Student: The target is a flavin reductase like domain-containing protein, or perhaps one domain of it, and the binder is a 73-residue minibinder. Here are the two starting sequences.
Target: MLRPVDLKQVPMDAITMIGKEWMLISAGTHQKYNMMTASWGGIGIMWNKNVTNIVLRPQRYTLEFINRSEYYALNFFGDQCRSALNYCGSHSGRDVDKEKETGLTPVFDGKAPYFSEARLVLICRKLYQQTIDPNGFFDKTLDQQNYPNKDYHEHIIGEIVQVLMADECMRLGEIL
Starting binder: GSDEVDALLDEYLSRYLDEALAARFLALAKTGRTYEEAFDVFLEQYADEMNIDNFEDFRRAMKQVDALARRQQ

Folding the sequences together gives this model.
Amino acid sequence: MLRPVDLKQVPMDAITMIGKEWMLISAGTHQKYNMMTASWGGIGIMWNKNVTNIVLRPQRYTLEFINRSEYYALNFFGDQCRSALNYCGSHSGRDVDKEKETGLTPVFDGKAPYFSEARLVLICRKLYQQTIDPNGFFDKTLDQQNYPNKDYHEHIIGEIVQVLMADECMRLGEIL
Amino acid sequence: GSDEVDALLDEYLSRYLDEALAARFLALAKTGRTYEEAFDVFLEQYADEMNIDNFEDFRRAMKQVDALARRQQ
């Protein structure tokens, strides 16, 4: 069961959490929501706020939901959900019903939709959005390698306004 | 022809995979699978070794190669 916690109580290794474990980005309402897997992003401090950084290419269906919403959620999972993350990162909700195909359980009791199977959920309020500007690359190979089709990511920074953590993870974190 | 399919496949594989991973992908595809089927098996085995933000565009690219291959039959 996911319960509110203080962010300072969460063991945070953003490199492992995002780059290795991945996250599920979710946004929308109980009437219509969507999600996608992401392995790029960040967690840090800006404007004296705890923030997340997410990037979505313009063709991602989830970006439509992000653009219409004040809030989004980042969902982190244990190994048992790896197949669901593979599916949500390789299919578009335009084409498939990701909820049905993965069996993930959406929860709509907060500011953004999130999943009950997550071990950690970050509810984020959008603060800033900018299309990645190709003129900003000091290393021009990043542009060439990642954007041959000129599909520059939308970079979104959001304030972490609520943190939910699974009971089993809280117990383990307290012992360790 | 098959040269056209091979050229498109090579273009897409070079976009998403290094040489070592591309070779592993091709080995999976040679077992009678469509390229989309090979992608599904590849993702389950090698997703952690890929350094791309999301796999949706790669999957769609493999579907396009399959469609071209069907037109060439």
What kind of protein is this, and what does the binder's site on it look like?

Tutor: Domains of this family typically bind a flavin cofactor. The site mixes several chemistries. Three target arginines, R57, R60 and R82, give it positive charge, while the target's D95 and D151 add negative spots. The target's W22 and W40 offer aromatic surface, T37, A38 and S39 form a small, mostly polar stretch, and N86, G89 and S90 lie on a helix. The starting binder meets all this mainly with its third and fourth helices, and R15 on its first helix reaches the target's P148. Structures and outcomes here are all computed, not measured, so any effect on binding would need experiments to confirm it.

Student: Let me call the best design so far the baseline. The first step is E44→D on the binder's third helix. What does E44 do, and what follows?

Tutor: E44 lies lightly against the target's S83 and N86. With the swap, predicted affinity stays about level, so the baseline keeps E44. D44 still grazes N86 but no longer reaches S83. Both side chains are acidic and differ only in length, which probably explains why so little changes at a contact this light.

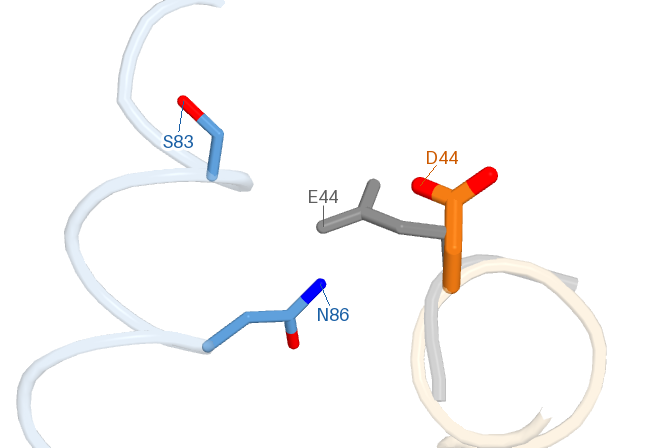
E44→D on the binder, with the old side chain in gray, the new one in orange and the target's S83 and N86 in blue. Each close-up shows one of several predicted models, with close polar atoms joined by dashes; the discussion ignores those that don't recur across predictions.

Student: Next is L43→S, one position earlier on the same helix. What is L43 touching?

Tutor: L43 rests its greasy side chain against the target's N86, a polar residue. Predicted affinity increases with serine, and S43 joins the baseline. The binder's backbone at position 43 now hydrogen-bonds to N86. Nearby, the binder's E44 gains a hydrogen bond to the target's S83, and I52 settles against W22 and T37. There are losses too: I52 gives up a backbone hydrogen bond to S39, and N54 gives up its contacts with T37 and R60. A smaller side chain may let the binder's backbone come closer to N86.

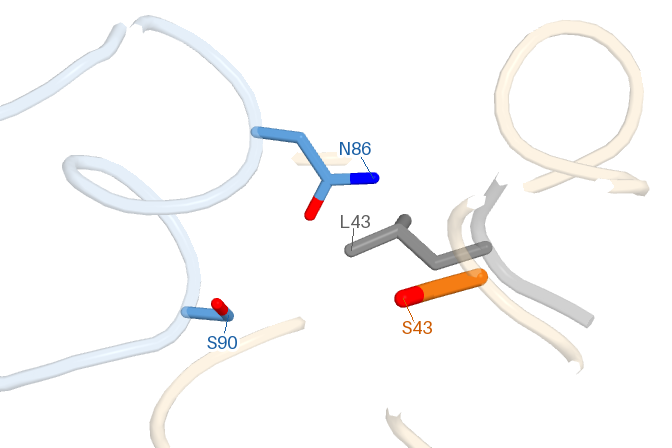
L43→S on the binder, shown with the target's N86 and S90.

Student: From that baseline, the step is I52→V on the fourth helix. What is the isoleucine's role?

Tutor: I52 is a hydrophobic contact, lying against the target's W22, T37, S39 and G89. Predicted affinity is essentially unchanged by the swap, and I52 stays. V52 keeps W22, T37 and S39, picks up A38 and lets go of G89, while the binder's E44 moves against S83. Valine is only slightly smaller and just as hydrophobic, so a similar result is reasonable.

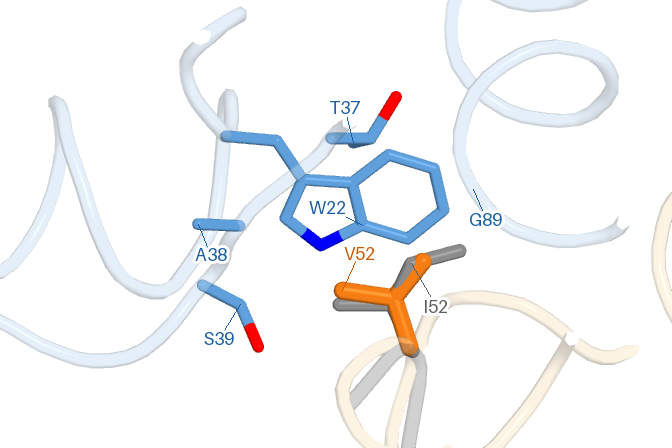
I52→V on the binder, shown with the target's W22, T37, A38, S39 and G89.

Student: Now K63→R, further along the fourth helix. Does K63 reach the target?

Tutor: Not in any lasting way in this baseline. The predicted affinity barely moves, so K63 remains. R63 makes no lasting contact either, and the positive charge is kept, which leaves little reason for a difference.

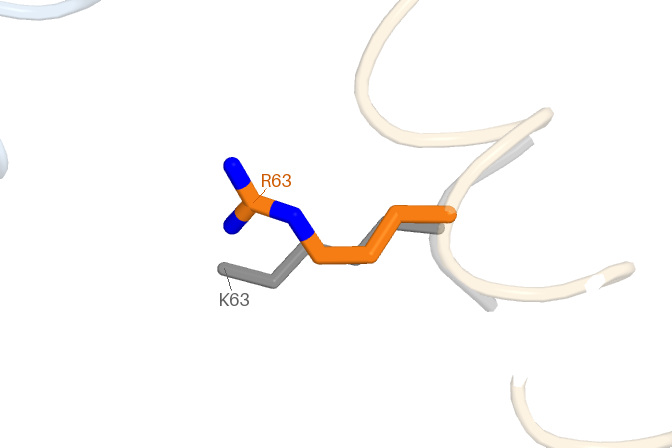
K63→R on the binder, with no target residue close enough to be drawn.

Student: The next step makes three swaps at once: R15→Q/E44→D/D57→V. What do the three old residues do?

Tutor: R15 sits against the target's P148, and E44 hydrogen-bonds to S83. D57 does the most: it hydrogen-bonds to the target's Q59 and forms a salt bridge with R60, although it also lies near the negative D151. Predicted affinity decreases sharply, and none of the three swaps is kept. Q15 only brushes N149, D44 hydrogen-bonds to N86, and V57 has just a faint contact with Q59. Valine has no charge to pair with R60, which may matter, but this step alone cannot say which swap is to blame.

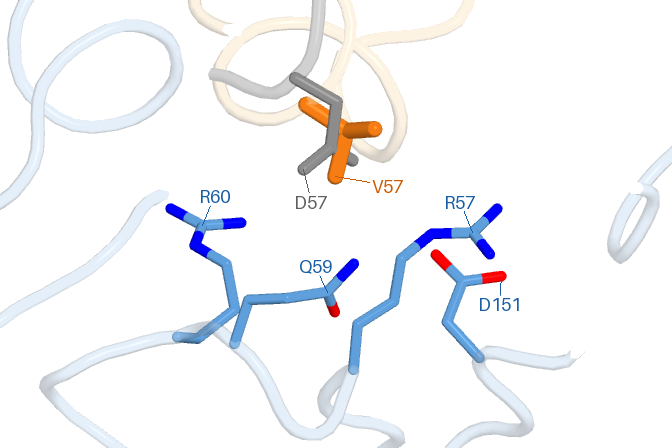
D57→V on the binder, shown with the target's R57, Q59, R60 and D151.

Student: The baseline still differs from the start only by S43, then. What about D53→Y, near the beginning of the fourth helix?

Tutor: D53 is busy. It lies against the target's W40, forms a salt bridge with R57 and hydrogen-bonds to H153, and its backbone hydrogen-bonds to the target's R60. Predicted affinity falls by a large margin with tyrosine, so D53 stays. The model no longer settles on a placement for the binder, so there are no new contacts to trust. Tyrosine is bulkier and lacks the negative charge that pairs with R57, a likely part of the problem.

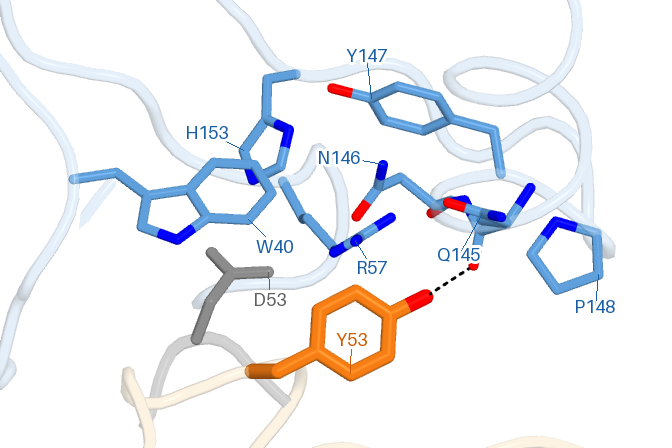
D53→Y on the binder, shown with the target's W40, R57, Q145, N146, Y147, P148 and H153.

Student: Next, D57→H by itself, against the same baseline. What is at stake there?

Tutor: The same contacts as before: a hydrogen bond to the target's Q59, a salt bridge with R60, and the uneasy closeness to D151. This single swap brings a steep decrease in predicted affinity, and D57 is retained. H57 holds no lasting contact with the target. Histidine cannot supply the negative charge that R60 pairs with, which probably accounts for much of the loss. It also makes D57→V a more likely culprit in the triple swap, without proving it.

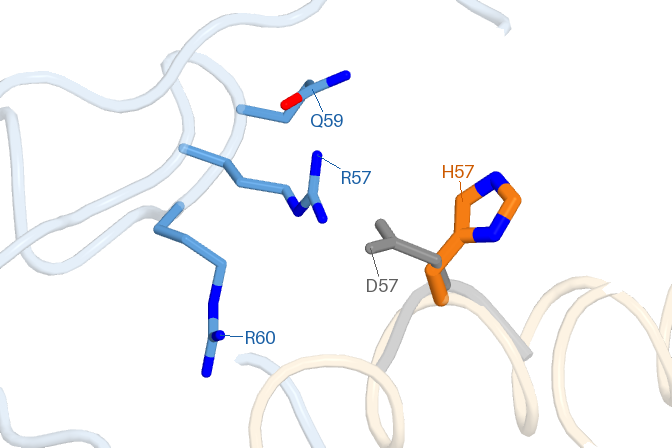
D57→H on the binder, shown with the target's R57, Q59 and R60.

Student: Back to the first helix, with R15→Y. What does the arginine offer there?

Tutor: R15 lies against the target's P148. Predicted affinity holds steady after the swap, and the baseline keeps R15. Y15 still rests on P148, and its side chain adds a hydrogen bond to the backbone of the target's N146. Tyrosine can both cover a proline and hydrogen-bond, which may be why losing the arginine costs nothing visible.

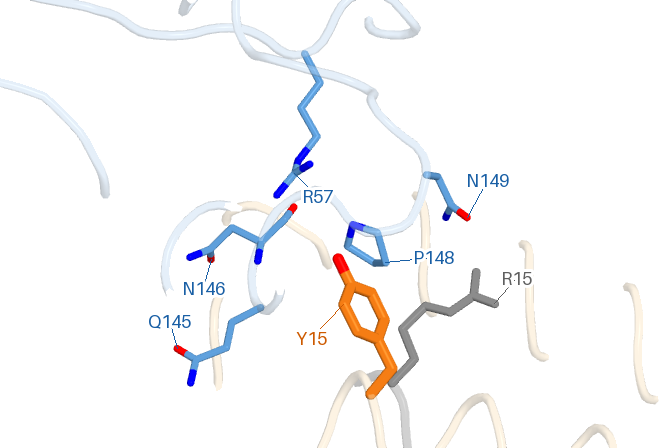
R15→Y on the binder, shown with the target's R57, Q145, N146, P148 and N149.

Student: The following step is E56→L, between D53 and D57. Which target residues does E56 meet?

Tutor: It lies against R60, H91 and S92, forms a salt bridge with R60, and shares a backbone-to-backbone hydrogen bond with G89. Here predicted affinity decreases, and E56 remains. L56 keeps the surface contacts and the backbone bond, and even adds S90. What goes missing is the salt bridge, along with the binder's D57 hydrogen bond to Q59. Leucine's lack of charge beside an arginine is the likeliest reason.

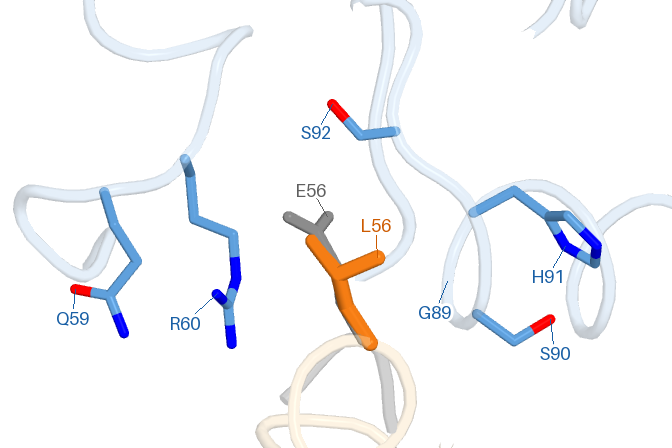
E56→L on the binder, shown with the target's Q59, R60, G89, S90, H91 and S92.

Student: Position 53 comes up again, this time as D53→W. What would tryptophan be replacing?

Tutor: The same set of contacts: W40, the salt bridge with R57, the hydrogen bond to H153, and the backbone bond to the target's R60. Predicted affinity drops heavily, so the aspartate stays. Once more the model finds no placement it can stand behind, and the new contacts cannot be read. Like tyrosine, tryptophan is large and carries no negative charge for R57, so the same inference applies.

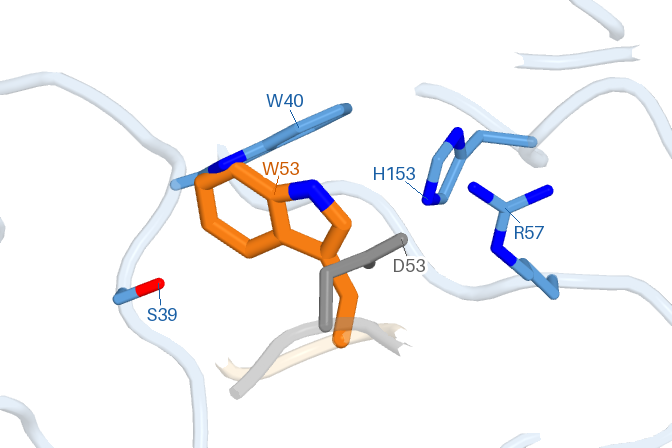
D53→W on the binder, with the variant laid onto the earlier design's pose and the target's S39, W40, R57 and H153 drawn.

Student: Then F55→D, also on the fourth helix. What does the phenylalanine touch in this baseline?

Tutor: Only the target's S90. Predicted affinity comes out about even, and F55 is kept. D55 still meets S90, but other binder contacts disappear: the backbone bond from S43 to N86, A47 against W22, and R59 against S90. Those losses would suggest a weaker design, so the contacts do not explain the level result.

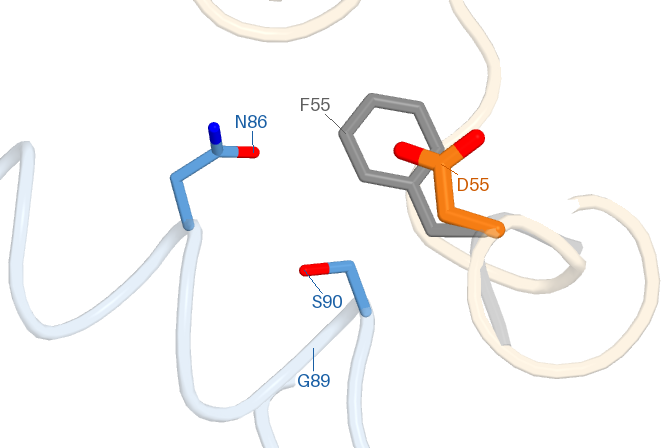
F55→D on the binder, shown with the target's N86, G89 and S90.

Student: Now S43→H, at the position where serine replaced leucine. What does S43 contribute?

Tutor: Its backbone hydrogen-bonds to the target's N86. With histidine, predicted affinity decreases greatly, and S43 stays in the baseline. H43 lies against N86, but the backbone bond is gone, as are the binder's E44 bond to S83 and the I52 contact with G89. The bulkier ring may crowd the spot where serine let the backbone approach.

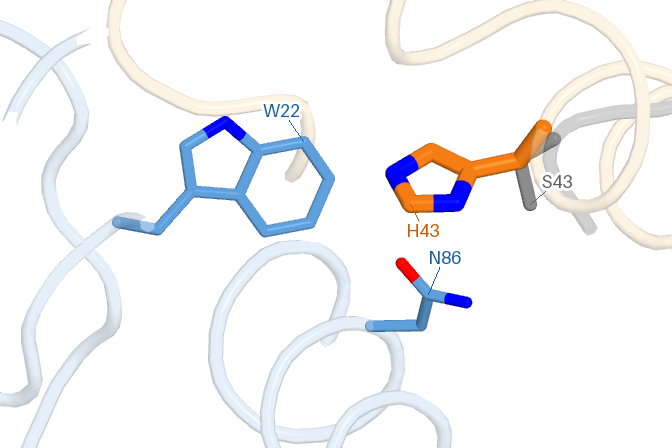
S43→H on the binder, shown with the target's W22 and N86.

Student: The next step combines E11→K/I52→V/F55→K. What do these three positions do beforehand?

Tutor: E11, on the first helix, has no lasting contact with the target. I52 lies against W22, T37, S39 and G89, and F55 against S90. Together the swaps raise predicted affinity, and all three enter the baseline. K11 still touches nothing lasting. V52 meets W22, T37, A38 and S39, while K55 stays by S90 and adds a hydrogen bond to N86. The binder's A47 loses W22. I52→V alone made no clear difference in this same setting, so the gain probably needs E11→K, F55→K or the combination. Lysine's ability to hydrogen-bond with N86 is a plausible contributor, but nothing isolates it.

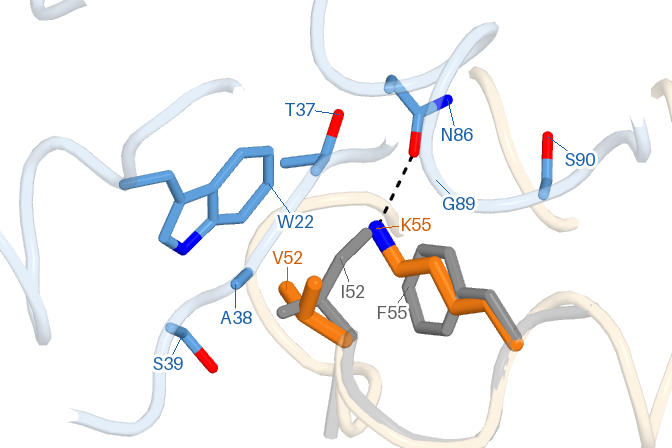
I52→V/F55→K on the binder, shown with the target's W22, T37, A38, S39, N86, G89 and S90.

Student: With K11, S43, V52 and K55 in the baseline, K63→R is tried again. Is K63 doing anything now?

Tutor: It just reaches the target's D95. Predicted affinity is again about the same, and K63 stays. R63 makes the same faint contact with D95. Either side chain puts a positive charge near a negative one, so the swap changes little in kind.

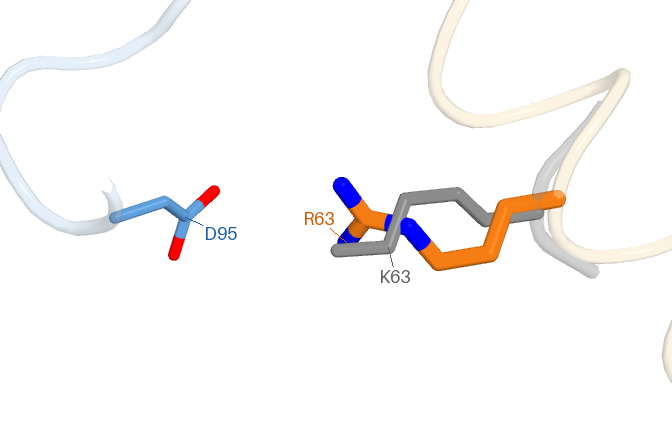
K63→R on the binder in the updated baseline, shown with the target's D95.

Student: What about N54→Y, right beside D53?

Tutor: N54 has only a slight contact with the target's R60. The swap leaves predicted affinity roughly where it was, so N54 remains. Y54 touches R60 just as lightly, and the binder's N51 comes to rest against W40. A side chain this marginal to the interface probably has little influence either way.

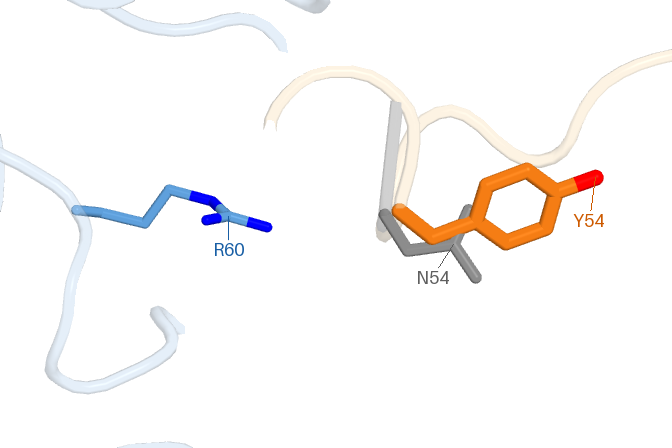
N54→Y on the binder, shown with the target's R60.

Student: Next is V52→F, a larger hydrophobic residue at a position already swapped once. What does V52 hold?

Tutor: W22, T37, A38 and S39 on the target. Predicted affinity decreases, and V52 stays. Yet F52 keeps all four contacts, adds N86 and G89, and gains a backbone hydrogen bond to S39, while the binder's E44 bonds to N86. The contacts alone therefore don't explain the loss. Phenylalanine's extra bulk may carry a cost that they do not show.

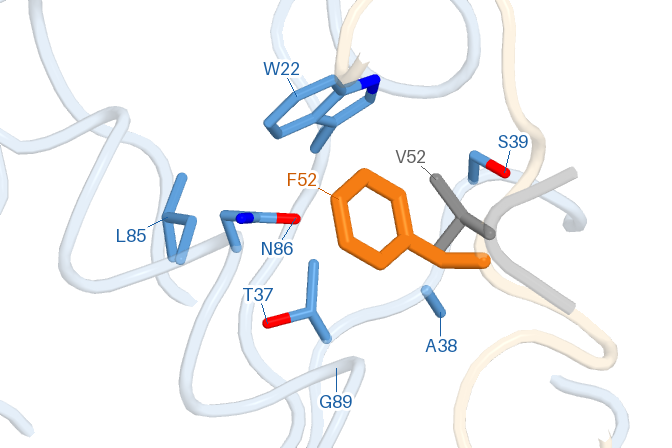
V52→F on the binder, shown with the target's W22, T37, A38, S39, L85, N86 and G89.

Student: Then S43→L, which would restore the starting residue, but in a changed baseline. What does S43 do now?

Tutor: It hydrogen-bonds to the target's N86 through both backbone and side chain. Predicted affinity increases with leucine, so L43 returns to the baseline. L43 itself has only light contact with N86 and S90. Elsewhere, the binder's R15 and R59 gain hydrogen bonds to the backbones of N146 and S90, and D53 lies against R57. On the other side of the ledger, F39 loses S90 and E56 loses its backbone bond with G89. Leucine's own contacts don't account for the gain. The preference at 43 seems to depend on the surrounding residues.

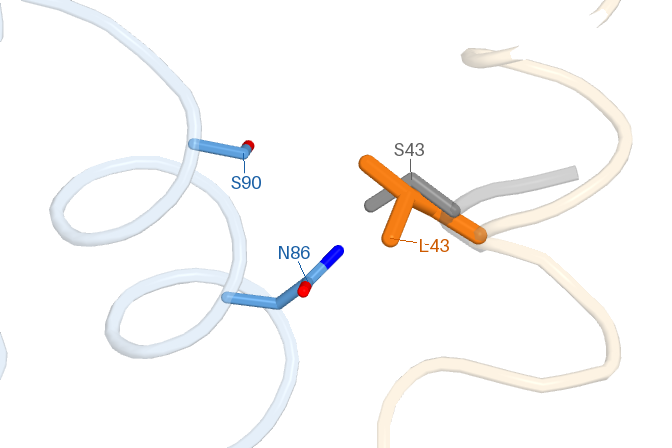
S43→L on the binder, shown with the target's N86 and S90.

Student: And D53→N, which keeps the shape close but removes the charge?

Tutor: In this baseline D53 lies against W40 and R57, forms the salt bridge with R57 and hydrogen-bonds to H153, with its backbone bonded to the target's R60. Predicted affinity decreases, though less drastically than with tyrosine or tryptophan, and D53 stays. N53 keeps W40, H153 and the backbone bond, but loses R57. The binder's D57 forms a salt bridge with R57 instead, apparently without making up the difference. Asparagine is similar in size but neutral, which points to the charge as part of what matters.

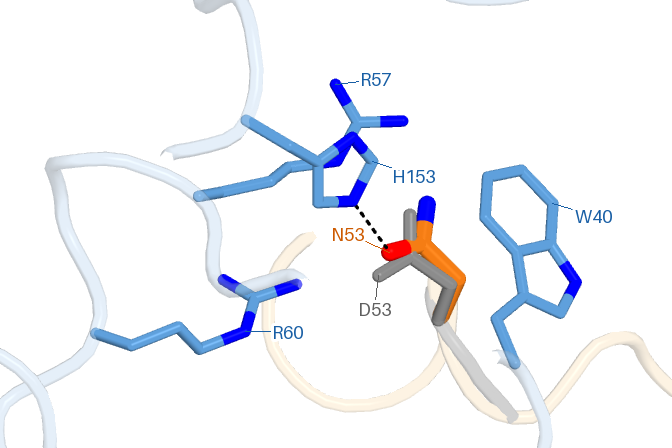
D53→N on the binder, shown with the target's W40, R57, R60 and H153.

Student: So which design is the overall best?

Tutor: The one carrying E11→K/I52→V/F55→K, with leucine back at 43. Its predicted affinity is far above the start's, and its modelled interface is confident.
Final binder: GSDEVDALLDKYLSRYLDEALAARFLALAKTGRTYEEAFDVFLEQYADEMNVDNKEDFRRAMKQVDALARRQQ

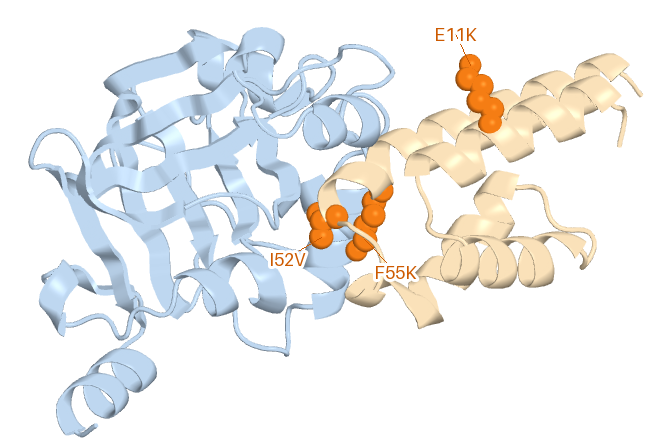
The whole final complex, with the target in pale blue, the binder in pale orange and the side chains that differ from the start as orange spheres.

Student: What does this target want from a binder, then?

Tutor: Above all, the predictions favor acidic side chains on the fourth helix facing the target's arginines. D53 pairs with R57, and every swap tried there lowers predicted affinity, most severely the bulky aromatics. D57 pairs with R60, and histidine is very costly there; valine appeared only in a poor triple swap. E56 also pairs with R60, and leucine is worse.

Position 52 favors a mid-sized hydrophobic residue against W22 and T37: isoleucine and valine look equivalent, while phenylalanine is worse. At 43, leucine or serine can serve depending on the surroundings, but histidine is best avoided. Position 55 tolerates phenylalanine or aspartate alike in one setting, and lysine there belongs to a favorable combination, so its own share is unknown.

Other positions are forgiving: glutamate or aspartate at 44, arginine or tyrosine at 15, lysine or arginine at 63, asparagine or tyrosine at 54. The final model also pairs the binder's D48 with R82 and sets R59 beside S90 and H91, but neither position was varied, so their importance remains open.